Reading a nanobody interface with UPF0102 protein THIX_20807

The site on UPF0102 protein THIX_20807, from Burkholderiales, posed a problem of mixed chemistry. Arginines lay among hydrophobic residues on a helical surface, next to a strand and loops bearing acidic groups. A binder had to cover the greasy parts while accommodating charges of both signs. The structures and outcomes described here are model predictions, untested by experiment.

Target sequence: MEDVGDMRQDPAKAATRPPGQVGALAEDAAWNYLQRQGLQLVERNYRVRGGEIDIIARDSKGPLVFVEVRARASAAFGGASASVDARKRARILLAARHYLMRFPGEMACRFDVVAIEGGQLHWIRDAFDADG

Starting nanobody (VHH): QVQLVESGGGLVQAGASLRLSCAASGSTSISSTPDQGWYRQAPGKQRELVAAIDSIINKINYADSVKGRFTISRDRAKNMVYLQMNSLKPEDTAVYYCNFLIKLSGYWRFSWGQGTQVTVSS

Predicted starting complex, target first:
Amino acid sequence: MEDVGDMRQDPAKAATRPPGQVGALAEDAAWNYLQRQGLQLVERNYRVRGGEIDIIARDSKGPLVFVEVRARASAAFGGASASVDARKRARILLAARHYLMRFPGEMACRFDVVAIEGGQLHWIRDAFDADG
Amino acid sequence: QVQLVESGGGLVQAGASLRLSCAASGSTSISSTPDQGWYRQAPGKQRELVAAIDSIINKINYADSVKGRFTISRDRAKNMVYLQMNSLKPEDTAVYYCNFLIKLSGYWRFSWGQGTQVTVSS
């Protein structure tokens, strides 16, 4: 499920860490950054059968923001296939569909990625394209 | 603008079959959206997902309560999404909505129409 290794520590030691502990640290870093950018927390770690969303937030300008947090140990794990990315996208979309059913009307939303690579954080707004 | 129009509902007896249709009109095609599906809402209950197709990986998800009885399908030439409902039960009584994930005015929305009533009598 998670990528190899932990980007925040020695790669050899990062490779021995439990994947859940790595994901939690990256998610905390992502939320601290997003909070400083003015987003308001709605929920973290929303899960349904077959789908999940790391962070659900609200932009002060109105849309719900569904955030996927990605952490990579190094650039050497490049070349992830489109099918792997597409499957993660499908899991996010399924969870978002379930979450949005709680609203009586159509709720505007956005899908963002926070990528943490080598200790650097990149916030990619509006990361989904309609065709992939 | 995208308009979604559901049809095919009605009053039927338990055990019967119905086929719901969803026509998408306007500038959006089912081939250009990543997700299509069906919801339902019974009186006094929250809306629930019935079935969804992820168009990128062709994965279909069904609610546990309808697995084996309902089938979602599409006809891209006619720009239609369908829900075949077999072995209907009184608990399937609800307004059924189709929906598409679309991008309008810079934001994504799960858009749906006014719905079609399905009533299953015992």

Numbering runs sequentially along each chain, without an antibody scheme. Initially, the binder's CDR2 loop lay against target residues A86 to A90, parts of CDR1, CDR3 and the framework surrounded target R97, and CDR3 reached the strand at target C109. Each round modified the best design so far, called the baseline.

Round 1. As I read the prediction, W108A was a large loss for binding. In CDR3, binder W108 had rested against target C109, F111 and A130, with a hydrogen bond between its backbone and that of C109. The alanine variant could not be placed reliably on the target. Alanine retains the backbone groups, so the missing indole surface was the likely cause.

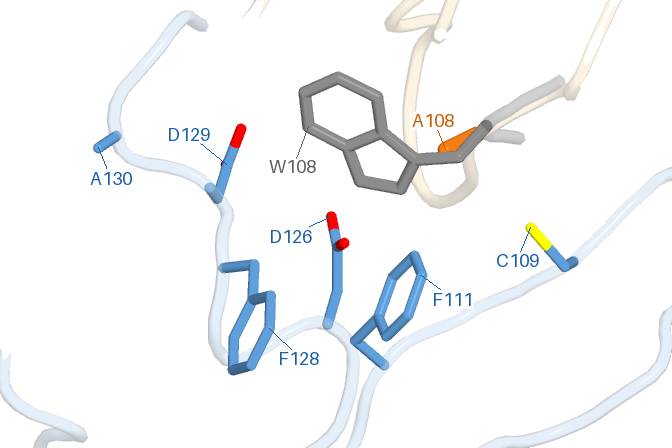
W108A near target C109, F111 and A130, with the old side chain gray, the new one orange and target residues blue, as in all close-ups. Only one of the repeated predictions is pictured each time, with dashes for its possible hydrogen bonds; a bond that most other predictions lack is treated as absent in the text.

Round 2. For I56V, predicted binding improved. The CDR2 isoleucine had touched target R89, whereas valine met target D131, and framework Y39 gained a hydrogen bond to target R97. Removing one carbon may have let the binder settle differently, though the contacts gave no firm explanation. This became the baseline.

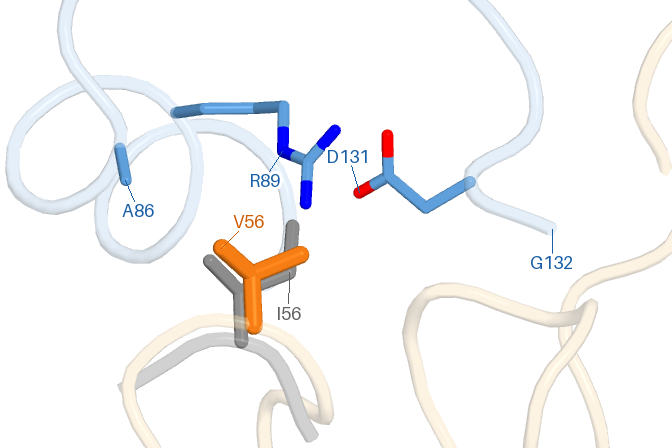
I56V with target A86, R89 and D131.

Round 3. Computationally, the binder carrying D35E+K103E bound far less well than the baseline. Binder D35 in CDR1 had formed a salt bridge with target R97, and binder K103 in CDR3 another with target D126. The variant had no dependable binding geometry. Turning the lysine into an acid could have created repulsion with D126, but the two replacements could not be judged separately.

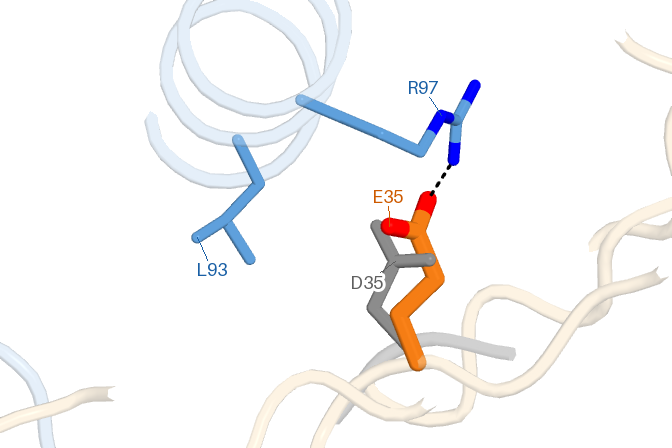
D35E with target L93 and R97.

Round 4. I read D35S as a predicted gain for binding. Serine exchanged the salt bridge to target R97 for a hydrogen bond, and binder F110 picked up contact with target A96. Burying a carboxylate means stripping away tightly held water, so a small neutral partner may have served the arginine at lower cost. D35S joined I56V in the baseline.

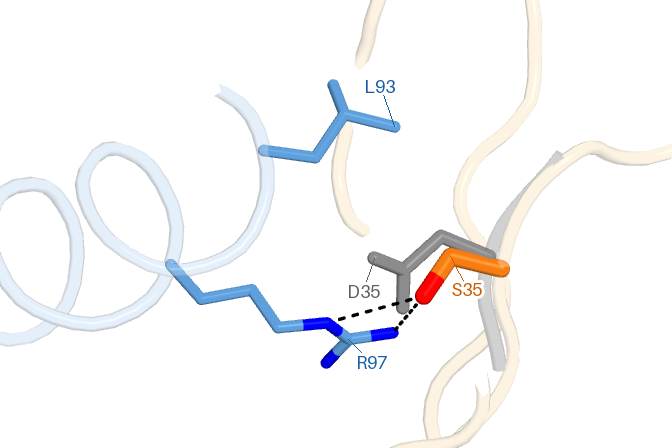
D35S with target L93 and R97.

Round 5. With L101F, modelled binding worsened. The CDR3 leucine had touched target L93; phenylalanine also reached target A96, R97, L100, C109 and F111. Despite further new contacts with target F128, binder R109 and W112 lost their hydrogen bonds to target E106, and binder F110 left target A96. The ring probably displaced its neighbors, a reminder that added contact can have a price.

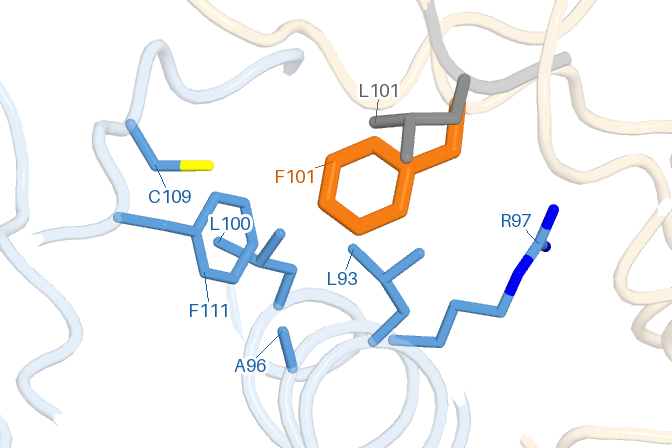
L101F with target L93, A96, R97, L100, C109 and F111.

Round 6. In the calculations, the K103N binder fared much worse than the baseline. Shorter and uncharged, asparagine gave up the salt bridge to target D126 and found no lasting partner. Binder R109 also lost its hydrogen bond to the target E106 backbone. This isolated replacement suggested that the lysine's charge and reach mattered, and could have accounted for round 3.

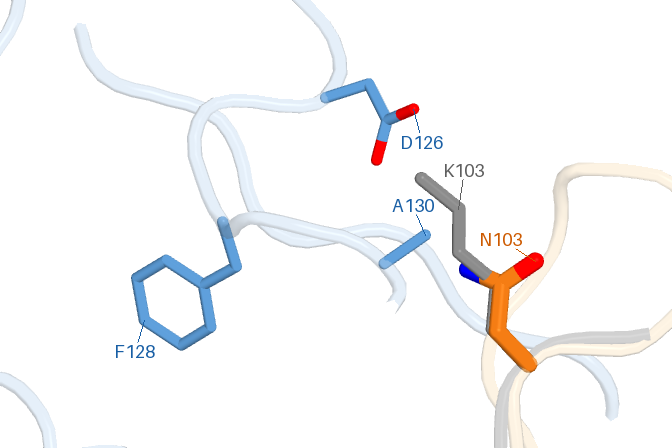
K103N with target D126, F128 and A130.

Round 7. R109D+F110Q amounted to a severe loss of predicted binding. In CDR3, binder R109 had bonded to the target E106 backbone and touched target A108, while binder F110 lay against target A96, R97 and L100. No trustworthy placement emerged for the variant. An acid near E106 and a polar amide on a largely hydrophobic patch were both plausible liabilities.

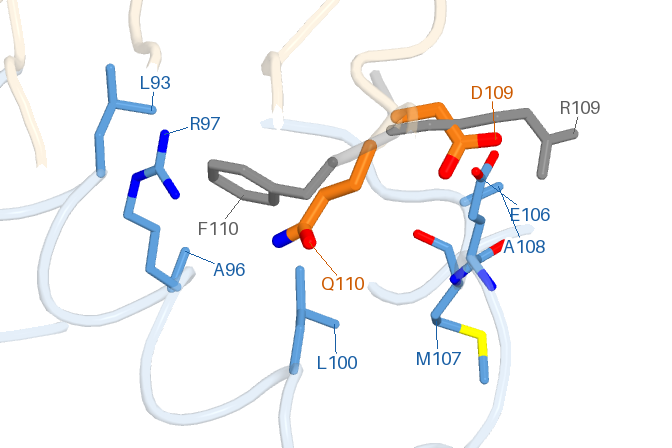
R109D+F110Q, overlaid on the earlier design's pose, with target A96, R97, L100, E106 and A108.

Round 8. When G37Y was introduced, predicted binding fell sharply. The CDR1 glycine had only grazed target R97; tyrosine hydrogen-bonded to it and touched target L94, while binder W108 gained contacts with target F128. However, the binder lost the S35 bond to target R97, the D54 contact with target A90 and the N61 contact with target L94. The ring seemingly intruded where the helix needed room.

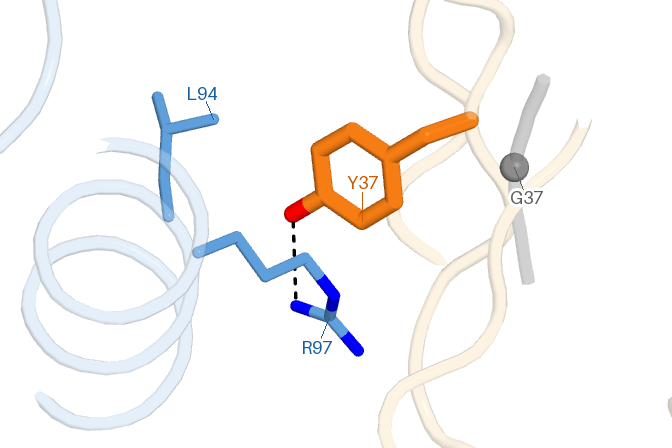
G37Y with target L94 and R97.

Round 9. The binder carrying Y107R was computed to bind much less favorably than the baseline. The CDR3 tyrosine had covered target P63 and A108. Arginine kept only P63 and brought its positive charge close to target R110, while binder R109 and W112 lost hydrogen bonds to target E106. Repulsion and poorer coverage may together have unsettled the loop.

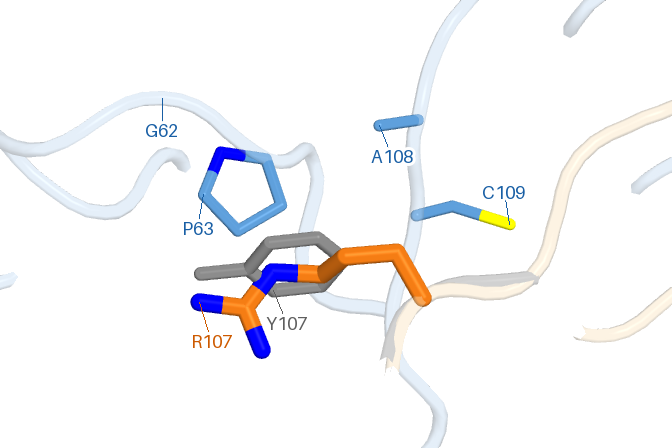
Y107R with target P63, A108 and C109.

Round 10. To my eye, S111A was a predicted loss for binding. The CDR3 serine had hydrogen-bonded to target E106, which alanine, lacking a hydroxyl, merely brushed. Binder R109 lost its bond to the same residue, and binder F110 lost contact with target A96. The hydroxyl apparently helped position this stretch.

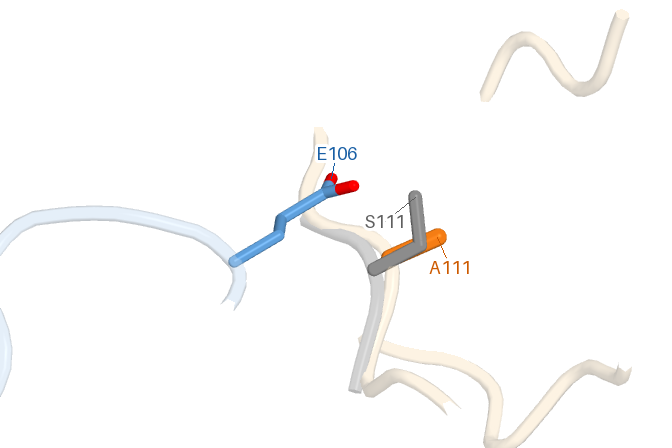
S111A with target E106, the old binder overlaid on the new pose.

Round 11. For L101G, modelled binding deteriorated greatly. Glycine abandoned the leucine's contact with target L93 and scarcely reached target R97. The binder gained contacts with target L94, A130 and D131, but lost those of L49 with target M101, A52 with target R97 and Y107 with target P63. Taken with round 5, this suggested a space suited to leucine, with glycine too small and phenylalanine too bulky.

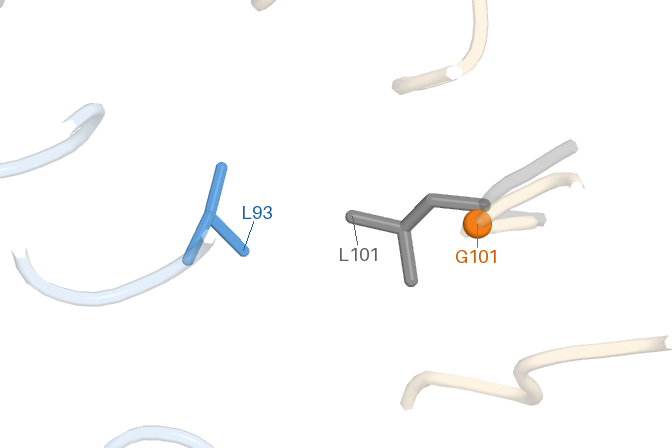
L101G with target L93.

Round 12. Computationally, the S111L binder compared unfavorably with the baseline. Leucine made only glancing contact with target E106, and the bonds from binder R109 and W112 to that residue disappeared, although binder W108 gained target F128. Since both a small and a large hydrophobic replacement fell short, the serine's hydrogen bond seemed more important than its size.

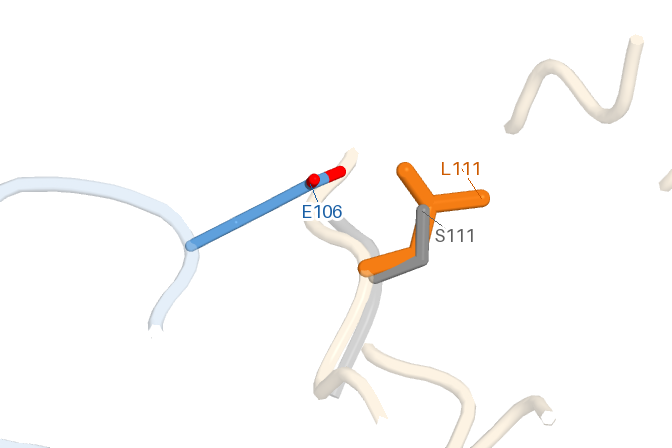
S111L with target E106.

Round 13. I57G registered as a loss for predicted binding. The CDR2 isoleucine had rested on target A86 and A90, while glycine retained just a trace of contact with A86. Farther away, binder R109 lost its bond to target E106 and binder F110 left target A96. Alanines leave a shallow hydrophobic surface on a helix, which a substantial side chain probably covered better.

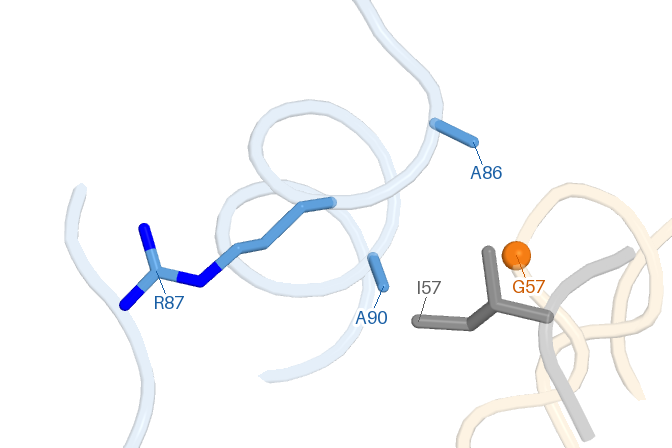
I57G with target A86, R87 and A90.

Round 14. With A52S, predicted binding held roughly steady. Serine in CDR2 lay against target R97 as alanine had, and the backbone of binder Q36 gained a hydrogen bond to that arginine. The position appeared to tolerate either small residue, and the baseline kept alanine.

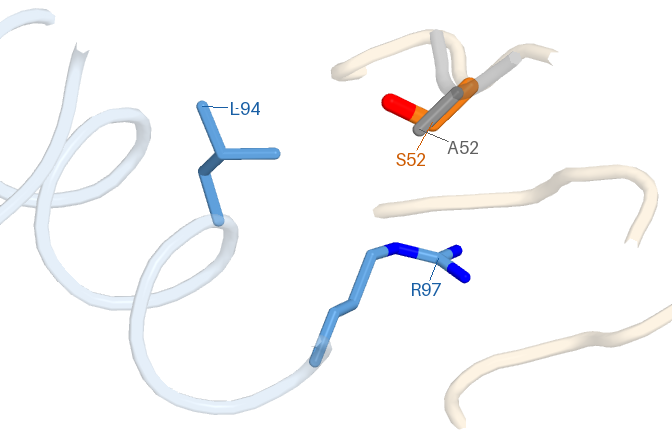
A52S with target L94 and R97.

Round 15. In the model, the binder carrying T33S+R109Y bound more favorably than the baseline. Position 33 in CDR1 had no persistent target contact before or after. At binder position 109, tyrosine gave up the bond to the target E106 backbone, kept target A108 and added target M107. An aromatic ring plausibly suited that hydrophobic stretch, but neither replacement was tested alone. Both entered the baseline.

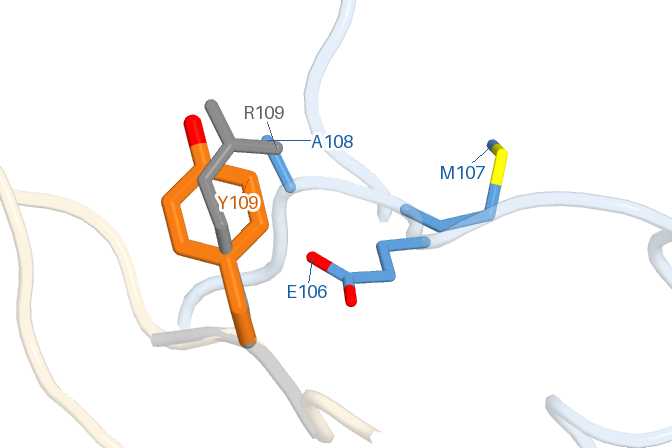
R109Y with target E106, M107 and A108.

Round 16. As I see it, L104R made little difference to predicted binding. The CDR3 leucine had no regular target partner; arginine formed a salt bridge with target E106, and the binder S35 backbone gained a bond to target R97. Lost hydration and side-chain freedom may have offset the new attraction. The baseline kept leucine.

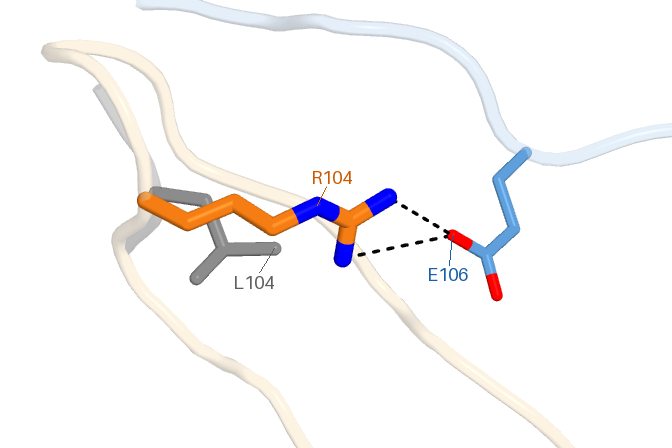
L104R with target E106.

Round 17. For P34L+F110M, computed binding declined. In CDR1, leucine turned the proline's faint contacts into firmer ones with target L93, F111, F128 and A130. Methionine at binder position 110 kept target R97 and L100 but lost A96. Among other shifts, binder L49, A52 and L101 lost target H98, R97 and L93, respectively. Crowding by leucine or loss of the rigid ring could have been responsible.

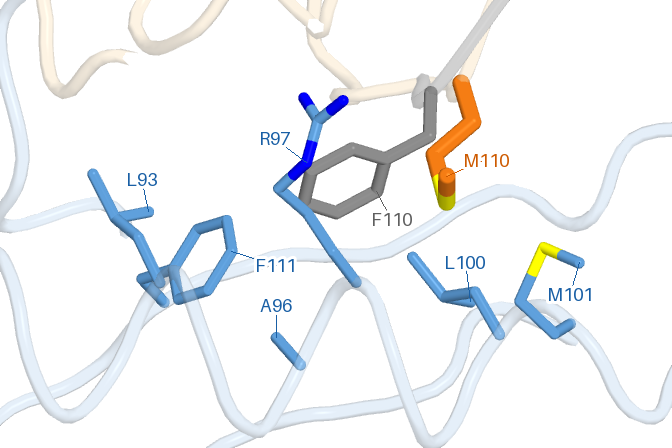
F110M with target L93, A96, R97 and L100.

Round 18. The binder carrying S31R+Q36V was predicted to bind less well than the baseline. Both replacements were in CDR1, where position 31 still had no stable target contact and position 36 still only skimmed target R97. The binder S35 backbone gained a bond to that arginine, while binder F110 lost target A96 and binder W112 lost target G105. These contacts did not reveal which replacement mattered, or why.

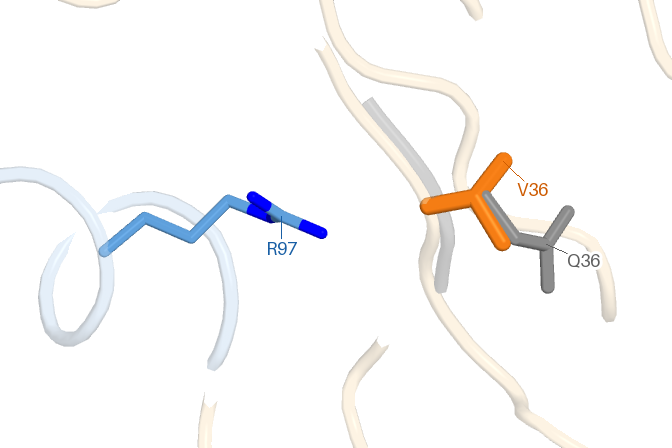
Q36V with target R97.

The best design came from round 15 and carried T33S+D35S+I56V+R109Y. Its predicted binding was far better than that of the starting nanobody, and its interface was modelled with confidence.

Final sequence: QVQLVESGGGLVQAGASLRLSCAASGSTSISSSPSQGWYRQAPGKQRELVAAIDSVINKINYADSVKGRFTISRDRAKNMVYLQMNSLKPEDTAVYYCNFLIKLSGYWYFSWGQGTQVTVSS

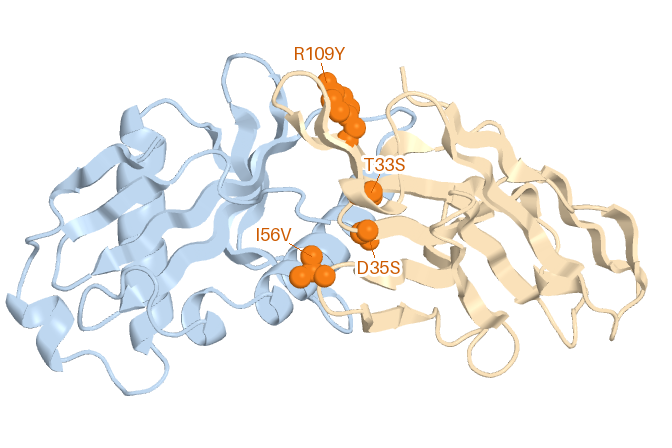
The final complex, with the target pale blue, the binder pale orange and side chains that differ from the start shown as orange spheres.

For this target, the predictions favored an interface carried largely by CDR3. They called for a large aromatic at binder position 108 against target C109 and F111, a long cation at 103 for target D126, and tyrosine at 107 over target P63 and A108. Leucine fitted best at binder position 101 beside target L93, and serine at 111 supplied a hydroxyl for target E106. Aromatics at binder positions 109 and 110 were also preferred, though that evidence came only from paired replacements.

Along the target helix, the predictions favored small residues around target R97: neutral serine at binder position 35, glycine at 37, and alanine or serine at 52. In CDR2, they preferred valine at 56 and a substantial hydrophobic side chain at 57 over target A86 and A90. They argued against removing hydrophobic anchors or the charge at binder position 103, placing a cation near target R110, and forcing rings into binder positions 37 or 101, where new contacts came at the expense of existing ones.